User: The target is ribonuclease T2, from placental mammals.

Target sequence: WKKLIMVHHWPPTVCKEAENDCSNPPDYWTIHGLWADKAEDCNRSWHFNLEEIKDLLPEMKMYWPDVIHRSPNCSHFWKHEWEKHGTCVAQLATLSSEKKYFSKILDLYKQLDLNSVLQKLGIKPSLNYYQIADIKDALASIYGVMPKVQCLPPEKNEDVQTIGQIELCFTKDLVLENCTHPGFPASLKQKARWADEADSAGLEVCADGPAFYPPPPRETR

Starting minibinder: MSARTYNRFERSLRNGRALLDEIRRVFAEQGSTPLEQALLDESIALLDAIEAALRASEGLTGPEGRRAARYIREQIQRLRRLARTILDRYVERQ

Predicted structure:
Amino acid sequence: WKKLIMVHHWPPTVCKEAENDCSNPPDYWTIHGLWADKAEDCNRSWHFNLEEIKDLLPEMKMYWPDVIHRSPNCSHFWKHEWEKHGTCVAQLATLSSEKKYFSKILDLYKQLDLNSVLQKLGIKPSLNYYQIADIKDALASIYGVMPKVQCLPPEKNEDVQTIGQIELCFTKDLVLENCTHPGFPASLKQKARWADEADSAGLEVCADGPAFYPPPPRETR
Amino acid sequence: MSARTYNRFERSLRNGRALLDEIRRVFAEQGSTPLEQALLDESIALLDAIEAALRASEGLTGPEGRRAARYIREQIQRLRRLARTILDRYVERQ
């Protein structure tokens, strides 16, 4: 594997994708994970141990909540992320334990500060649609690198795709770099997005054009 | 398995087939290596098997529905990895 992918997801879209009815999702971008670009499940004997990150729990619950399953401890989500992805990037000294992995991701999340960056750019949840290219260009103007934006494709009763994830890519030295696709013929580029949907049940790289950035749902009275 | 989950898997498989069909078209026009062609053939066979498993799981509820959904999800992830491998090898030889 060659690069690290810092993955943020938009909780209202995650709730829309879920089998469970999840009301009251966080109204801010939260952590999905930190992934190697070409590797999963690299050490099946290295199990998640919650005690290793006990001191991180307040920040983990705030910035890395399990949006779908209203578990008080979120341990199933963190177990999944560690065992599937964390064990792969643990080859790097800076990420070589559960504590280092989760702690570093919390640090990257705060340093990237995606929620504040989007707000300063005037990119807010809205009933009006955004152009995906405008979002990518705006984020690139701040981070100096091209991000990847992933959407749910529209269902039959929907006009446009729905924004669900934003990814920022890093070298093995944890320096930002472009989240670029490999050089494909134009005929493959659009369809190749499907193969980039690691650990996602319906998200794909957003097509060029309009997208819905959904406001959080209102509570039912 | 809920109808919503079934429909999302079906859409993902449709998108996966569209990618594999486009890879086949590109290979026919530009050529492929024996390994690339073998990976493509394996990917198509896996896609067909996942579609069959998905159809066989329609209407399953409770623990059976959950096991079927987990199996289908895992197989779709495996298919994505195969497709990614093909695409990476194609780019490396350009």
């Amino acid at each position: 594997w060659k690069k690290l992918i810092m993955v943020h997801h938009w909780p209202p879209t995650v709730c829309k994708e879920a089998e469970n009815d999840c009301s009251n999702p966080p109204d801010y971008w939260t952590i999905h994970g930190l992934w190697a670009d070409k590797a999963e499940d690299c050490n099946r004997s290295w199990h998640f141990n919650l005690e290793e990150i006990k001191d991180l729990l307040p920040e983990m619950k705030m910035y890395w909540p399990d949006v779908i399953h209203r578990s008080p401890n979120c341990s199933h989500f963190w177990k999944h992320e560690w065992e599937k992805h964390g064990t792969c990037v643990a080859q790097l000294a800076t990420l070589s334990s559960e504590k280092k992995y989760f702690s570093k991701i919390l640090d990257l999340y705060k340093q990237l500060d995606l929620n504040s960056v989007l707000q300063k750019l005037g990119i807010k949840p809205s009933l009006n649609y955004y152009q995906i290219a405008d979002i990518k260009d705006a984020l690139a103007s701040i981070y100096g690198v091209m991000p990847k934006v992933q959407c749910l494709p529209p269902e039959k009763n929907e006009d446009v795709q729905t924004i669900g994830q934003i990814e920022l890519c890093f070298t093995k030295d944890l320096v930002l770099e472009n989240c670029t696709h490999p050089g494909f013929p134009a005929s493959l580029k659009q369809k190749a997005r499907w193969a980039d949907e690691a650990d996602s049940a319906g998200l794909e790289v957003c097509a060029d054009g309009p997208a819905f950035y959904p406001p959080p749902p209102r509570e039912t009275r | 398995m809920s109808a919503r989950t079934y429909n999302r898997f079906e859409r993902s498989l449709r998108n996966g087939r569209a990618l594999l069909d486009e890879i086949r078209r590109v290979f026919a026009e530009q050529g492929s290596t024996p390994l690339e062609q073998a990976l493509l053939d394996e990917s198509i066979a896996l896609l067909d098997a996942i579609e069959a498993a998905l159809r066989a799981s329609e209407g399953l509820t409770g623990p059976e529905g959950r096991r079927a959904a987990r199996y289908i999800r895992e197989q779709i992830q495996r298919l994505r990895r195969l497709a990614r491998t093909i695409l990476d090898r194609y780019v490396e030889r350009q």

Reply: All structures and binding outcomes here are predictions, untested by experiment.

User: What does the first round's mutation, Glu92Asp in the binder's third helix, do?

Reply: Predicted affinity is about the same. The acidic side chain gets shorter, but neither version settles into a reliable pose on the target, so there are no contacts to compare. The starting design remains the reference, against which mutations are judged.

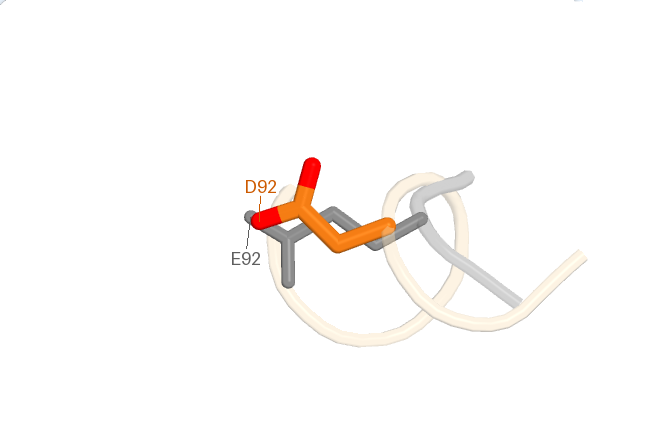
Glu92Asp, with no target residue near enough to draw; close-ups show the old side chain in gray, the new in orange and target residues in blue. Throughout, dashed lines are the polar contacts of just the one model drawn; the text goes by what most predictions agree on, which may be fewer bonds.

User: What about Thr5Ile, in the first helix?

Reply: It is expected to make little difference. Trading a hydroxyl for a larger hydrocarbon side chain leaves the binder's placement just as uncertain, and the mutation is not kept.

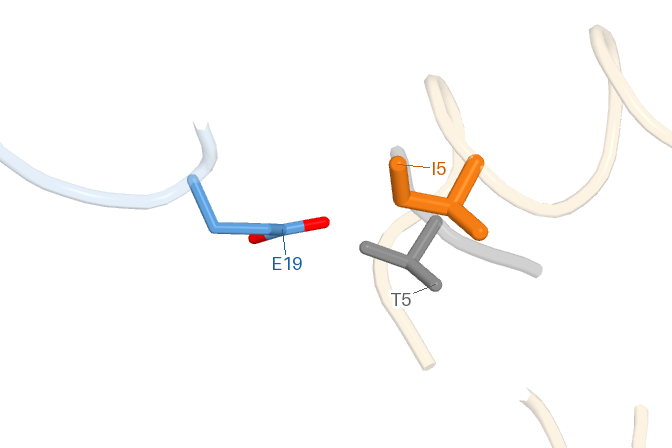
Thr5Ile beside target Glu19.

User: And Gln77Leu together with Thr85Arg, both in the third helix?

Reply: The pair is expected to help, and a credible pose now appears. Leu77 rests against target Asp199 and Ser200, while Arg85 makes no lasting contact. Leucine may supply useful nonpolar surface against that loop, but neither mutation is tested alone, so the credit cannot be assigned. Both enter the reference.

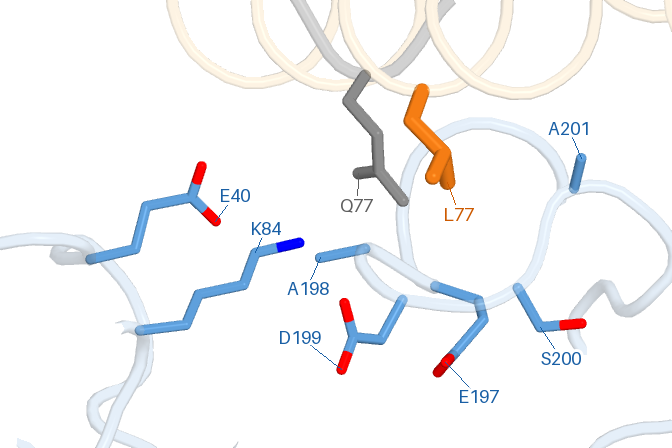
Gln77Leu with target Glu40, Lys84 and the stretch from Glu197 to Ala201.

User: How does Gly16Ala, in the first helix, fare?

Reply: Predicted affinity is lower. Gly16 only grazes target Trp194, and with alanine the pose becomes uncertain again. Although alanine usually favors a helix, there may be no room for its methyl group so near the tryptophan. Glycine stays.

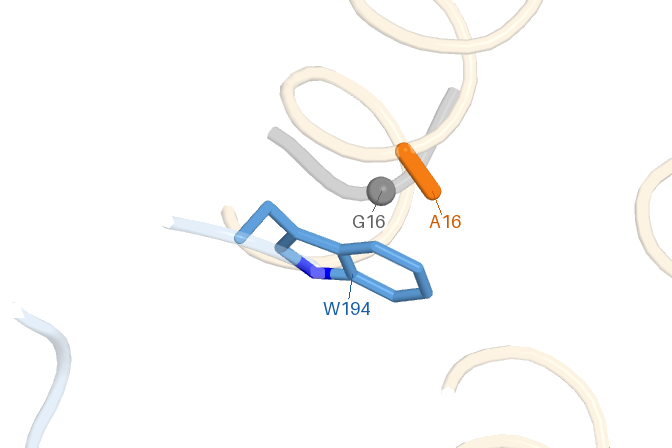
Gly16Ala beside target Trp194.

User: What does Glu92Asp do in the current reference?

Reply: This time predicted affinity is much higher. Neither glutamate nor aspartate holds a steady contact with the target, so the contacts do not explain the gain. The contrast with the first round shows that a mutation's effect can depend on the rest of the sequence. Asp92 is carried forward.

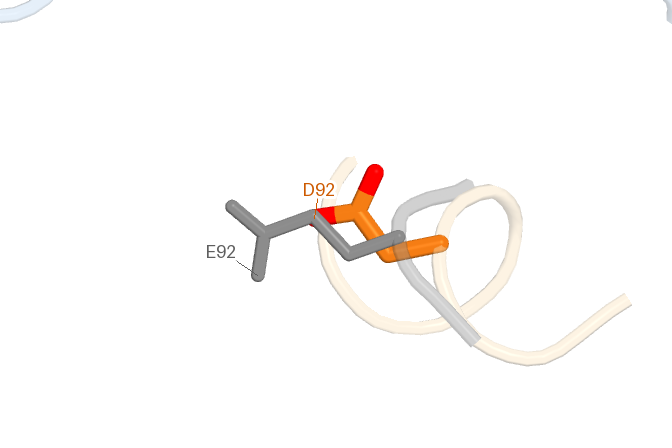
Glu92Asp, with no target residue within drawing range.

User: Next is Ile23Met in the first helix, with Tyr90Phe in the third.

Reply: Together they are expected to hurt considerably. Position 23 just brushes target Leu188 with either side chain. Tyr90 lightly touches target Pro185 and Leu188, whereas Phe90 lies against Pro185 alone. The missing hydroxyl or altered packing within the binder could matter, but these small shifts do not reveal which mutation is responsible. Both are dropped.

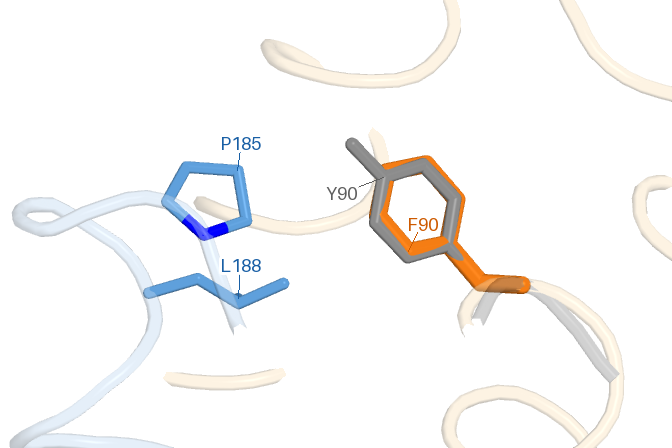
Tyr90Phe with target Pro185 and Leu188.

User: What happens with Arg8Met, in the first helix?

Reply: It is expected to help a great deal. Arg8 hydrogen-bonds to the backbone of target Lys16 and Glu17 and forms a salt bridge with Glu155, but it also presses against the positively charged Lys16. Met8 instead packs against target Glu17 and Gly202. Binder Arg4 takes over a hydrogen bond to the Lys16 backbone and gives up its own Glu155 salt bridge, while binder Arg80 stops packing against target Ala201. A neutral, flexible side chain plausibly relieves enough repulsion to outweigh these losses. Met8 joins the reference.

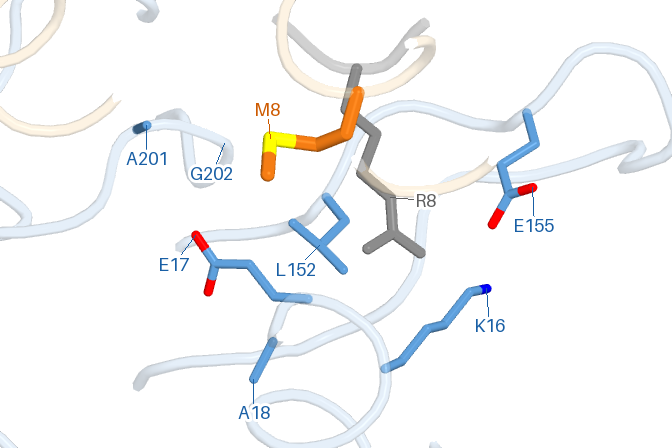
Arg8Met among target residues including Lys16, Glu17, Glu155 and Gly202.

User: And Leu19Met, further along that helix?

Reply: Predicted affinity is much lower. Leu19 sits against target Lys191, Ala192 and Trp194. Methionine keeps Lys191 and Trp194 but exchanges Ala192 for Ala195, and binder Arg4 regains its salt bridge to target Glu155. Branched leucine may fit this patch more snugly, though the contact changes look modest for so large a drop. Leucine is retained.

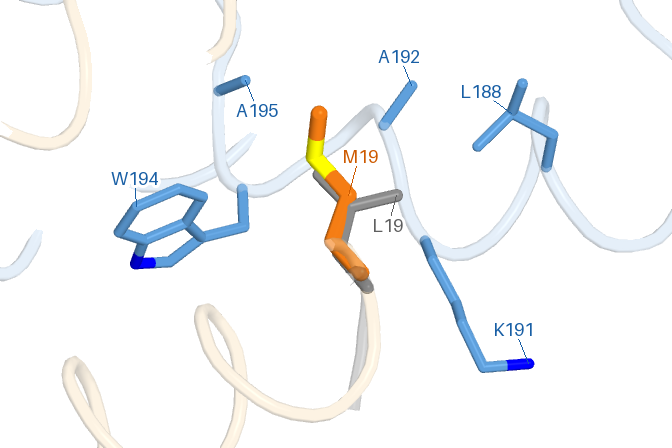
Leu19Met with target Leu188, Lys191, Ala192, Trp194 and Ala195.

User: What about Ser2Arg, in the opening loop, plus Arg80Tyr in the third helix?

Reply: These are expected to hurt badly, and the binder no longer has a dependable pose. In the reference, Ser2 hydrogen-bonds to target Glu19 through both backbone and side chain. Arg80 lies against target Trp194 and hydrogen-bonds to the backbone of Trp194, Ser200, Ala201 and Leu203. Tyrosine's single hydroxyl could hardly replace that network, but the change at Ser2 may also contribute. Neither is kept.

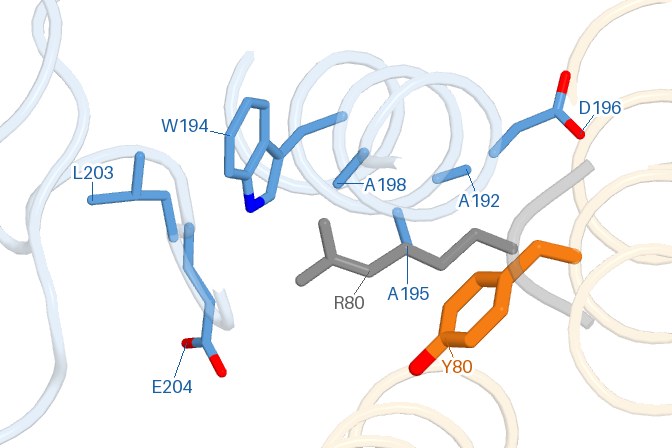
Arg80Tyr among target residues including Trp194, Leu203 and Glu204.

User: How does Leu19Ala compare with the reference?

Reply: Its predicted affinity is lower. Alanine reaches target Lys191 but loses Ala192 and Trp194, and binder Val91 parts from target Pro182. Binder Ala83 now meets target Trp194, and binder Arg4 bridges to target Glu155 while nearing the like charge of Lys16. Alanine probably leaves the patch underfilled, so Leu19 stays.

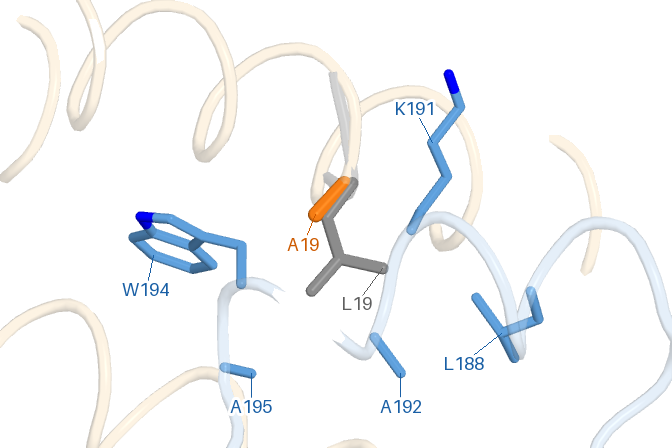
Leu19Ala with target Leu188, Lys191, Ala192, Trp194 and Ala195.

User: What follows from Arg4Asp in the first helix and Arg84Gln in the third?

Reply: Predicted affinity is far lower, with no well-defined pose. In the reference, Arg4 hydrogen-bonds to the backbone of target Lys16 and packs against Lys16 and Glu155, while Arg84 forms a salt bridge with target Glu197. Both mutations remove positive charge near target glutamates, and aspartate may add repulsion. Their effects cannot be separated, and both arginines remain.

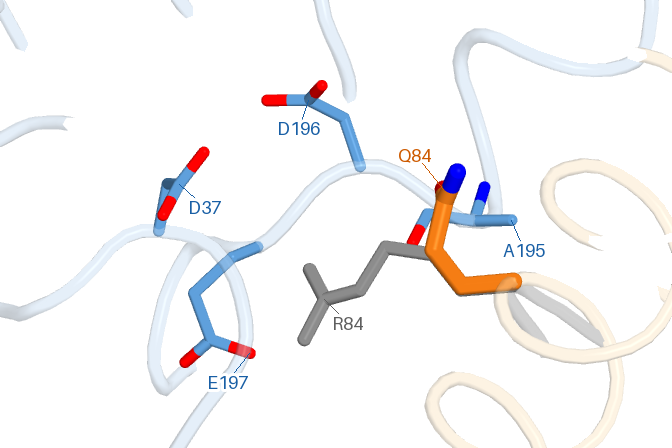
Arg84Gln, overlaid on the earlier design's pose, with target Asp37, Ala195, Asp196 and Glu197.

User: What does Thr5Ile do in the present reference?

Reply: Predicted affinity is again essentially unchanged. Thr5 touches and hydrogen-bonds to target Glu19. Isoleucine loses that bond but packs along target Glu17, Ala18 and Glu19, and binder Arg4 gains a hydrogen bond to the target's Ala18 backbone. The gains and loss seem to cancel, and the reference keeps threonine.

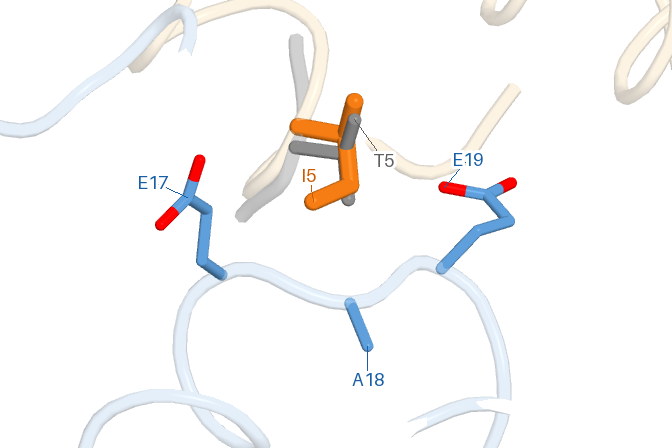
Thr5Ile with target Glu17, Ala18 and Glu19.

User: And Leu19Tyr?

Reply: This mutation is expected to hurt. Tyrosine keeps leucine's partners and adds target Leu188 and Ala195. Binder Arg11 also gains a hydrogen bond to the backbone of target Pro153, and binder Ala83 meets target Trp194. However, binder Leu87 loses target Leu188 and Ala192, suggesting that the ring gains contacts at a neighbor's expense. Leucine stays, apparently suiting this space better than a smaller, unbranched or bulkier side chain.

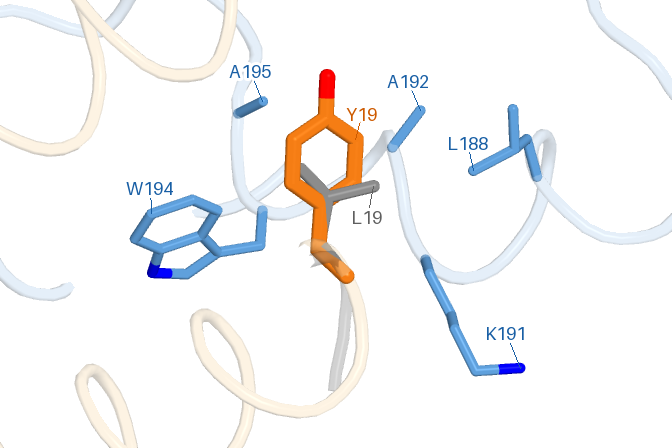
Leu19Tyr with target Leu188, Lys191, Ala192, Trp194 and Ala195.

User: What does Ser12Ala, in the first helix, do?

Reply: It leaves predicted affinity lower. Ser12's side chain hydrogen-bonds to target Trp194 and the backbone of Ala201. Alanine keeps only the bond from its own backbone to Trp194. The hydroxyl probably helps tie the helix to this part of the target, and serine is retained.

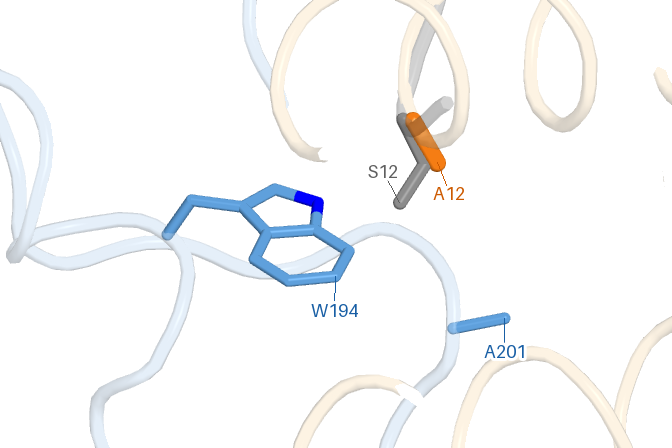
Ser12Ala with target Trp194 and Ala201.

User: What about Arg84Ile?

Reply: It is expected to hurt severely. Arg84 packs against target Glu197 and pairs with its charge. Isoleucine is short and uncharged, and with it the pose becomes unreliable. As a lone mutation, this points to position 84 mattering in its own right, probably through the salt bridge, which also fits the earlier round containing Arg84Gln. Arginine stays.

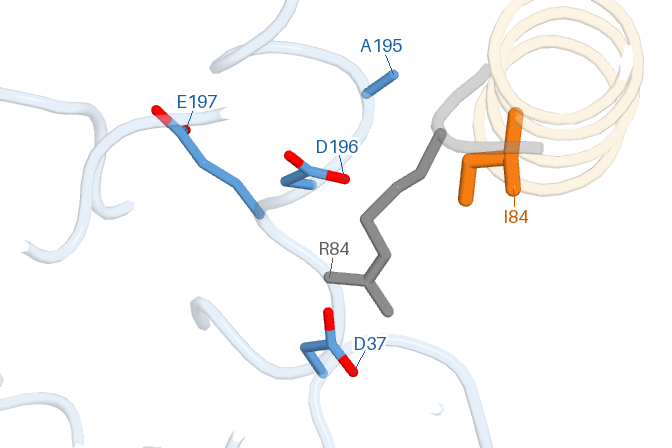
Arg84Ile with target Asp37, Ala195, Asp196 and Glu197.

User: Which design comes out best overall?

Reply: The one carrying Arg8Met, Gln77Leu, Thr85Arg and Glu92Asp. Its predicted affinity is much higher than the starting design's, and its interface is modelled with confidence.

Final sequence: MSARTYNMFERSLRNGRALLDEIRRVFAEQGSTPLEQALLDESIALLDAIEAALRASEGLTGPEGRRAARYIREQILRLRRLARRILDRYVDRQ

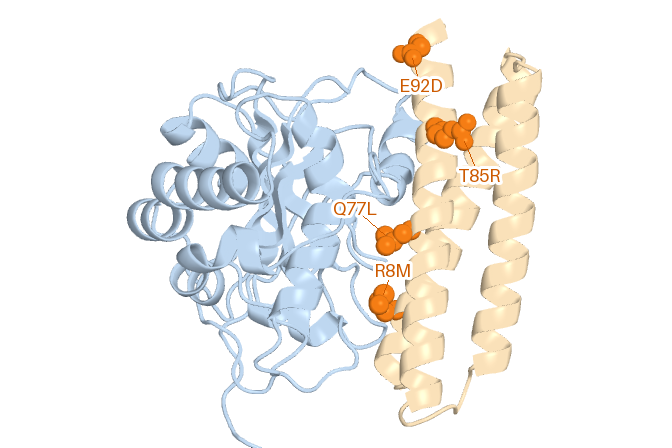
The whole final complex, with the target pale blue, the binder pale orange and side chains that differ from the start as orange spheres.

User: What does this target want from a binder?

Reply: The predictions favor two helices, the binder's first and third, gathered around target Trp194 and the following loop. Near that tryptophan they favor a small hydroxyl at binder position 12, glycine at 16 and leucine at 19. Binder Arg80 grips the target's backbone there, though it is never mutated alone.

Target acids are met by positive charge, most clearly binder Arg84 opposite Glu197, with untested salt bridges from binder Arg73 to Glu17 and binder Arg81 to Glu40. At binder position 8, however, neutral methionine is preferred to an arginine crowding target Lys16.

Binder Leu77 covers target Asp199 and Ser200, while binder Leu87, Tyr90 and Val91 cover the nonpolar patch around target Phe184 and Leu188. Binder position 5 accepts threonine or isoleucine, and Asp92 is favored for reasons the contacts leave open.

The predictions argue against adding bulk at binder position 16, reshaping Leu19, removing Ser12's hydroxyl or putting a short hydrophobic side chain in place of Arg84.